Side-chain swaps in an antibody Fv modelled against a Streptomyces RidA family protein

The starting design was an antibody Fv, made of heavy-chain (HC) and light-chain (LC) variable domains, set against a largely helical surface of a RidA family protein from Streptomyces. Nothing was measured in the laboratory: the structures were predicted, and each effect was judged from the computed quality of the interface.

Target sequence: MERDAVNPVSWSVGMGFNQGEIVSGHSRTLYISGQTAMSKDGRPEHDGDMAAQLALSVDNVEAVLAEADMSLANLVRLNVYTTDVDLLFQHYGVLSGRLGAAGVAPTTTMLGVNRLAVPGQMVELEGTAVA

Starting design: VH: EVQLVESGGGLVQPGGSLRLSCAASGFTLSYYAMTWVRQAPGKGLEWVSVILVKGKTRYADSVKGRFTISRHNSKNTLFLQMNSLRAEDTAVYYCARLFGISSMDVWGQGTTVTVSS VL: DIQMTQSPSSLSASVGDRVTITCRASQSTKGGANWYQQKPGKAPKLLIFATFRLATGAPSRFSGSGSGTDFTLTISSLQPEDFATYYCQQGDKNFRLTFGQGTKLEIK

Co-folded model of the target and the binder:
Amino acid sequence: MERDAVNPVSWSVGMGFNQGEIVSGHSRTLYISGQTAMSKDGRPEHDGDMAAQLALSVDNVEAVLAEADMSLANLVRLNVYTTDVDLLFQHYGVLSGRLGAAGVAPTTTMLGVNRLAVPGQMVELEGTAVA
Amino acid sequence: EVQLVESGGGLVQPGGSLRLSCAASGFTLSYYAMTWVRQAPGKGLEWVSVILVKGKTRYADSVKGRFTISRHNSKNTLFLQMNSLRAEDTAVYYCARLFGISSMDVWGQGTTVTVSS
Amino acid sequence: DIQMTQSPSSLSASVGDRVTITCRASQSTKGGANWYQQKPGKAPKLLIFATFRLATGAPSRFSGSGSGTDFTLTISSLQPEDFATYYCQQGDKNFRLTFGQGTKLEIK
């Protein structure tokens, strides 16, 4: 499997994401449902705490990846949905720190939304991974 | 209010040891990669060490093997253990929080380490 | 490690002037460059990240540009509070960070 970053501009790499990515010769694709700050028992956690919700949302993405025998390094695409873009951006280092530690810069979209499906949740991560 | 406050600086003789602390408030330190940066008197900024979110560490060549970065999550505190200190380690030591892949958006005010006979 | 070389090492300018400071990396940086302002006796403050992006709370008269190995910090209309030392900085994918040697800006 080969992954080739496509960056006609470089500013997004400093933020921890590629503008595009070509994936060649992979055998498996994992589509990851939106992950929020839910406990293993399905309870919403960390009401009012964007940093903690973001950290747990990444943990939950990792859990899905691990079940498929993958890691954060296998992410090629990440969508970030939030009820408060400015607040999420203040805590962006939580996300970029986790992806950076895994050595991955997935193509990324971040959007503000009116609300998420689970009350009290402020961030949701949707991903695609390849192996 | 997001803040970092360093402490533990002082005067120490060559070959001695010192432990610096960096207390974080207004954010959970363990969610972020954290750094130490130093500045010798009248000189520029020099990166010293980083600890990544999952605990992996990196060191500048000038301090590798002598300095150890660590954190205590329940105290929300970052540490720098400095051993085998040399005169060239004399500096103001700052802790800082990473933002993006390499930028540092929150800095402490620094603590002064003087290594002198 | 990637070395960052700033020029000039110091300059003097008047209030209202357009000022540029340059930074050259020893090899291409993938994450671009960051810029910090440091006033005497104070901690550095992030001004520009990812080459172009203005940090939260930084004045809009500051801007960044560049690509590859060459980066520029520009102050469009110098103000009295801009008297400081400016540092460029990069980090690579191995989290090894390097700073330029600094540029001292003096206001006439």

Residues are numbered sequentially along each chain rather than by an antibody convention, and those without an HC or LC prefix belong to the target.

In CDR-H1, HC Tyr31 lay across Ala51, Ala52, Ala55 and Val94, while HC Tyr32 hydrogen-bonded to His91 and rested on Gly93 and Val94. CDR-H2 met the stretch from Gly97 to Ala101 and formed a salt bridge to Glu62. CDR-H3 reached from Phe89, Tyr92 and Ser96 across to Gly14. On the light-chain side, LC Phe49 covered Met15 and Phe89, LC Ala50 touched Trp11 and Gly14, LC Phe52 leaned on Trp11, and LC Phe95 sat against Gly100. At each step, a script made one swap in the best design so far, called the incumbent, and the two were compared.

(1) LC Arg53Lys, in CDR-L2, left predicted affinity essentially unchanged. The arginine had only grazed Trp11, and the lysine made no lasting contact with the target. The swap kept the positive charge and gave up a marginal contact, which probably explains its lack of effect. The starting design remained the incumbent.

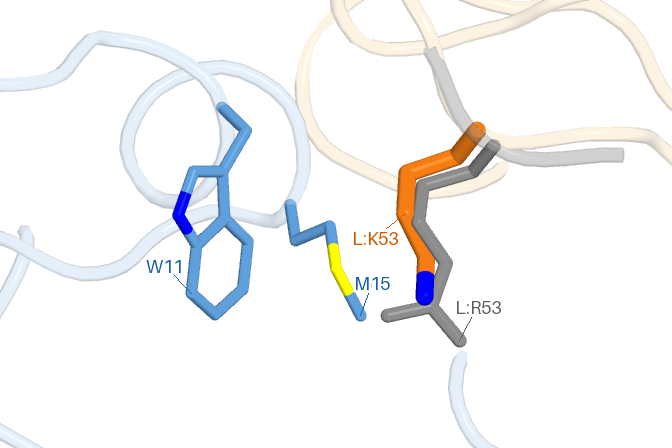
LC Arg53Lys near target Trp11 and Met15, with the old side chain in gray, the new one in orange and target residues in blue. Throughout, dashed lines are the polar contacts of just the one model drawn; only those that persist from model to model count as bonds in the text.

(2) HC Gly100Arg, in CDR-H3, was computed to be strongly unfavorable and was discarded. The glycine had hydrogen-bonded to Ser96 through its backbone, whereas the arginine variant could not be placed reliably on the target. Since the main chain ran so close to the target helix here, a long, charged side chain may have had nowhere to go.

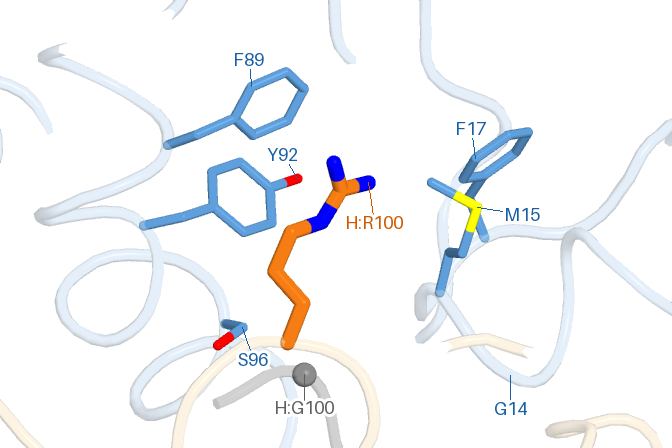
HC Gly100Arg with target Gly14, Met15, Phe17, Phe89, Tyr92 and Ser96.

(3) With HC Phe99Trp, also in CDR-H3, computed binding went down sharply. The phenylalanine had nestled against the rings of Phe89 and Tyr92, but no dependable model of the complex emerged with tryptophan. Both side chains are aromatic, so the likelier difficulty was the size and shape of the indole in a space that suited a single ring. The incumbent kept its phenylalanine.

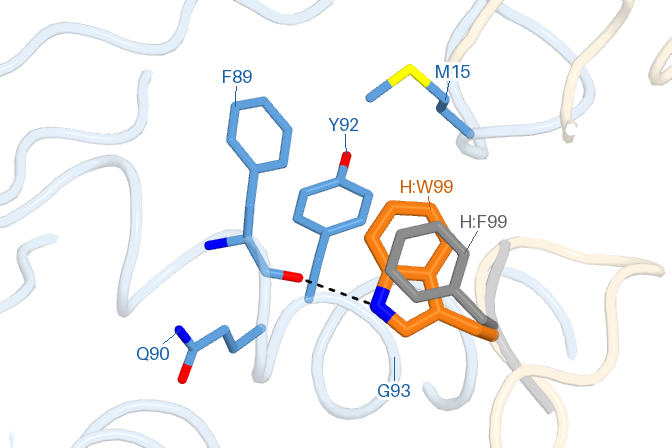
HC Phe99Trp with target Met15, Phe89, Gln90, Tyr92 and Gly93.

(4) HC Lys54Tyr, in CDR-H2, was expected to reduce affinity greatly and was not retained. The lysine had formed the salt bridge to Glu62 while lying along Arg98, despite the like charge. With tyrosine, the position of the Fv became uncertain. A flexible chain ending in a positive charge may suit this polar spot in a way that a rigid, neutral ring cannot.

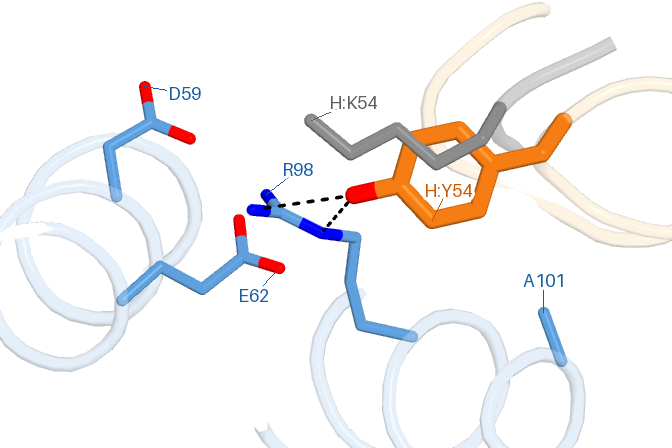
HC Lys54Tyr with target Asp59, Glu62, Arg98 and Ala101.

(5) The CDR-H2 swap HC Leu52Lys was computed to be about neutral. The leucine had rested on Ala101, and the lysine found no consistent partner. That small hydrophobic contact therefore seemed to contribute little, and a charge could be accommodated, perhaps by pointing into solvent. With nothing gained, the leucine stayed.

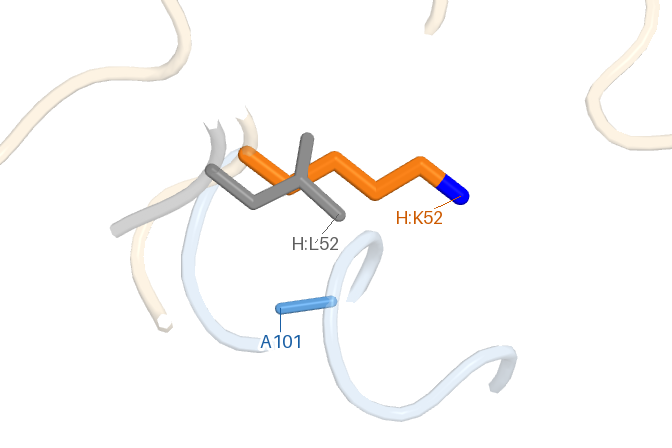
HC Leu52Lys beside target Ala101.

(6) Predicted affinity increased with LC Thr51Asp, in CDR-L2, and this variant became the incumbent. The threonine had made no regular contact with the target, whereas the aspartate hydrogen-bonded to Ser10. A carboxylate is a good acceptor for a serine hydroxyl, and the new bond plausibly helped to secure the light chain on this short helix. Elsewhere, LC Arg53 came into contact with Met15 and HC Tyr32 lost its hydrogen bond to His91, so the gain was the net result of several adjustments.

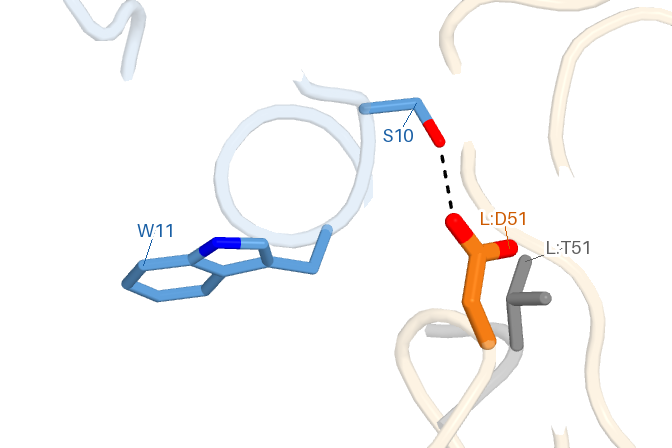
LC Thr51Asp with target Ser10 and Trp11.

(7) The variant carrying HC Lys54Trp was expected to be a much weaker binder and was set aside. In the incumbent's model the lysine still lay against Arg98, although the Glu62 salt bridge was not evident. Tryptophan, like tyrosine before it, yielded no convincing arrangement of the complex. The two results suggested that ring bulk was poorly accommodated here, though they could not separate crowding from loss of the charge.

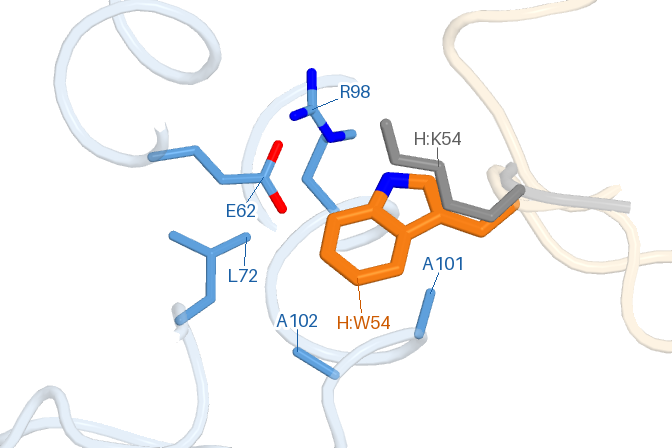
HC Lys54Trp, laid onto the earlier design's pose, with target Glu62, Leu72, Arg98, Ala101 and Ala102.

(8) HC Gly100Thr was computed to be strongly favorable and was carried forward alongside LC Asp51. Where the glycine had offered a backbone hydrogen bond to Ser96, the threonine pressed against Tyr92, and the contacts of the loop were redistributed. The backbone of HC Phe99 now bonded to Ser96 and to the backbone of Gly93, and HC Tyr32 recovered its bond to His91. In exchange, HC Ile101 lost both its packing and its main-chain bond with Gly14, and LC Ala50 left Trp11. A short, branched side chain apparently fitted where arginine had not, and by limiting the freedom that glycine allows, it may have settled CDR-H3 against the helix bearing Tyr92.

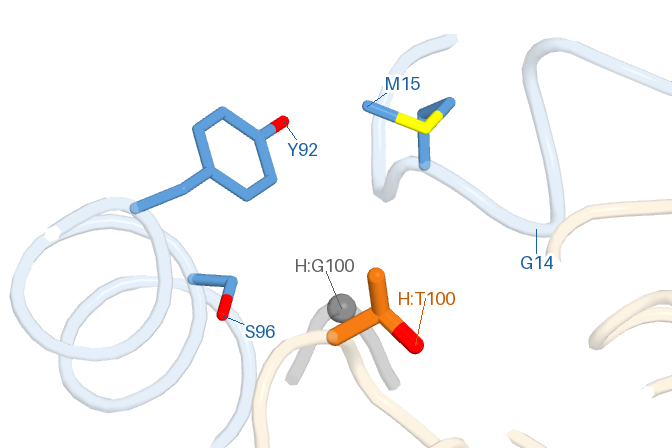
HC Gly100Thr with target Gly14, Met15, Tyr92 and Ser96.

(9) After LC Arg53Met, computed binding stayed about level, and the incumbent stood. The arginine had brushed Trp11 and Met15, but the methionine engaged neither persistently, although its nonpolar chain might have suited both. Removing the charge cost no more than conserving it had, consistent with a position at the margin of the interface.

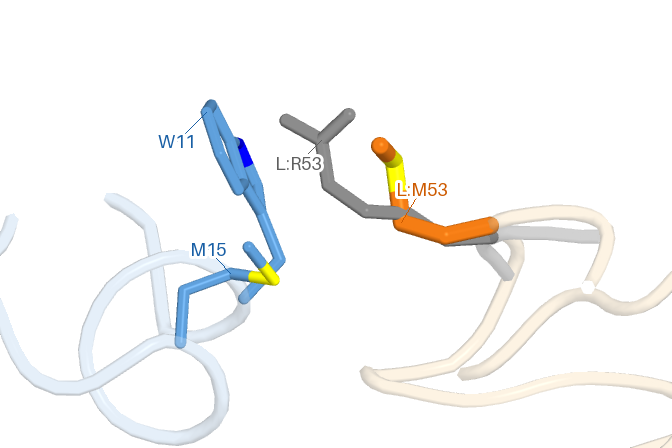
LC Arg53Met near target Trp11 and Met15.

(10) HC Tyr31Phe, in CDR-H1, was not expected to alter affinity appreciably and was not adopted. The phenylalanine covered Ala51, Ala52, Ala55 and Val94 just as the tyrosine had, and LC Asp51 picked up a contact with Trp11. These small aliphatic residues offer a surface for a ring to lie on but no side-chain partner for a hydroxyl, which may be why the hydroxyl was dispensable.

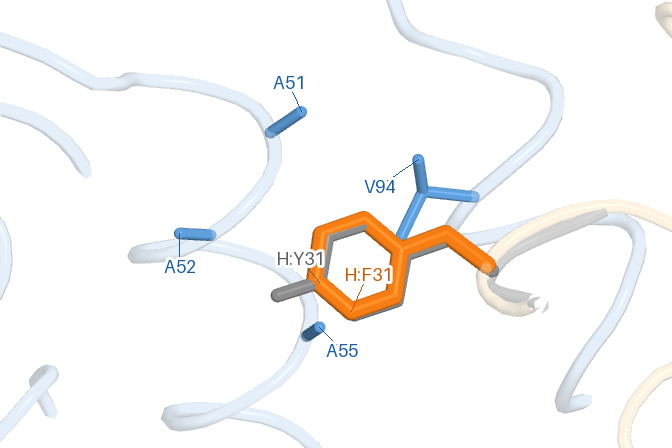
HC Tyr31Phe with target Ala51, Ala52, Ala55 and Val94.

(11) HC Tyr31Trp gave a design expected to bind about as well as the incumbent, which was kept. The indole occupied the same alanine and valine patch as the tyrosine. Farther away, HC Ile101 regained its packing on Gly14 and LC Asp51 touched Trp11, while HC Tyr32 lost its bond to His91. The patch seemed open enough to accept a larger ring without rewarding the extra area.

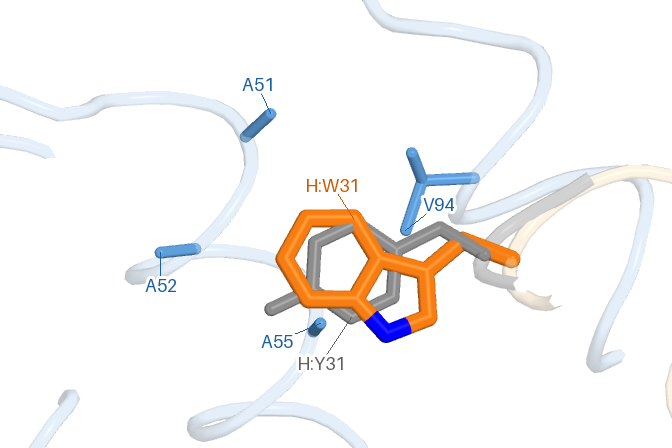
HC Tyr31Trp with target Ala51, Ala52, Ala55 and Val94.

(12) Predicted affinity held roughly steady with LC Arg53Ile, so the arginine remained. Isoleucine turned its glancing contacts with Trp11 and Met15 into real packing, but LC Asp51 lost its hydrogen bond to Ser10. The two changes may have offset each other, although the similar results with lysine and methionine suggested more simply that this side chain mattered little.

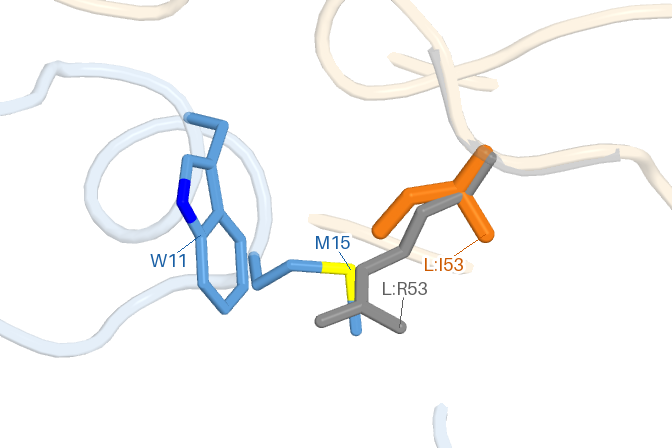
LC Arg53Ile near target Trp11 and Met15.

(13) HC Tyr31Val was expected to reduce affinity substantially and was rejected. The valine still reached Ala55 and Val94 but no longer met Ala51 or Ala52. Because all three aromatic residues had spanned the whole patch and fared alike, hydrophobicity alone appeared insufficient: the position probably needed the reach and flat face of a ring.

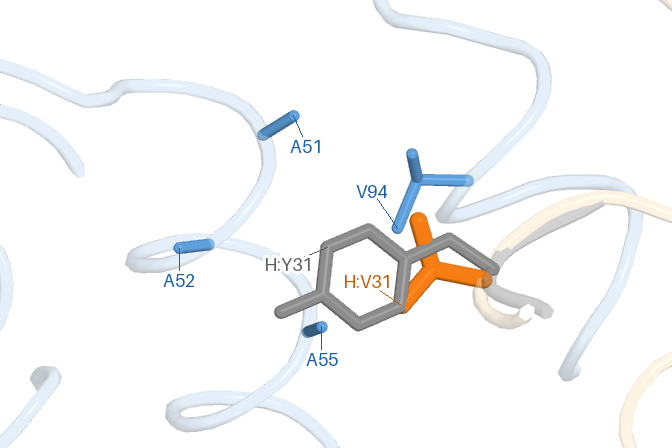
HC Tyr31Val with target Ala51, Ala52, Ala55 and Val94.

(14) Computed binding went down steeply with LC Ala50Arg, in CDR-L2, and the swap was dropped. The alanine's methyl group had been tucked against Met15, and with arginine the model no longer settled on a credible complex. A long, charged side chain probably could not fit into so close and nonpolar a contact.

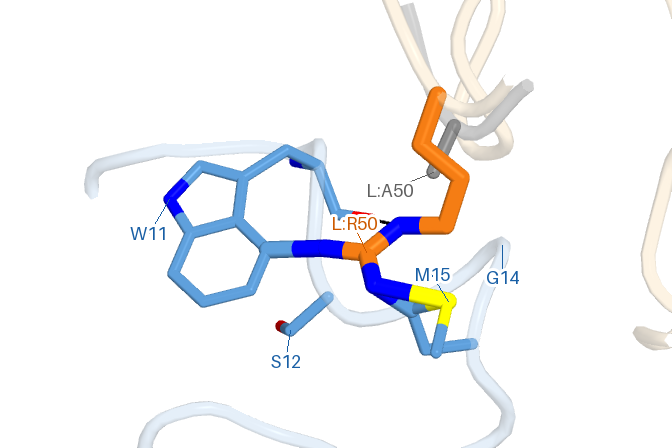
LC Ala50Arg with target Trp11, Ser12, Gly14 and Met15.

The best design overall was the incumbent from step 8, carrying LC Thr51Asp and HC Gly100Thr. Its interface was modelled with confidence, and it was expected to be a much stronger binder than the starting design.

Final design: VH: EVQLVESGGGLVQPGGSLRLSCAASGFTLSYYAMTWVRQAPGKGLEWVSVILVKGKTRYADSVKGRFTISRHNSKNTLFLQMNSLRAEDTAVYYCARLFTISSMDVWGQGTTVTVSS VL: DIQMTQSPSSLSASVGDRVTITCRASQSTKGGANWYQQKPGKAPKLLIFADFRLATGAPSRFSGSGSGTDFTLTISSLQPEDFATYYCQQGDKNFRLTFGQGTKLEIK

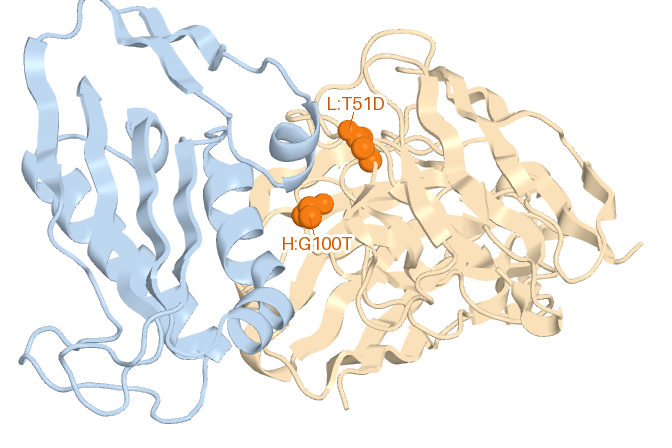
The whole final complex, with the target in pale blue, the binder in pale orange and the side chains that differ from the start as orange spheres.

Taken together, the predictions favored a binder seated closely on the helix running from Phe89 to Arg98. There they preferred phenylalanine at HC 99, against Phe89 and Tyr92, and a compact threonine at HC 100, an arrangement in which the loop backbone bonded to Gly93 and Ser96. Around this core they favored an aromatic ring at HC 31 to span the alanine and valine patch, lysine at HC 54 beside Glu62 and Arg98, a small residue at LC 50 against Met15, and aspartate at LC 51 within reach of Ser10. HC Tyr32, HC Val53, LC Phe49, LC Phe52 and LC Phe95 also contacted the target but were never varied, while HC 52 and LC 53 tolerated the swaps tried without benefit. The predictions weighed against arginine in the close approaches at HC 100 and LC 50, a larger ring at HC 99, aromatic bulk at HC 54, and a side chain at HC 31 too short to cover its patch.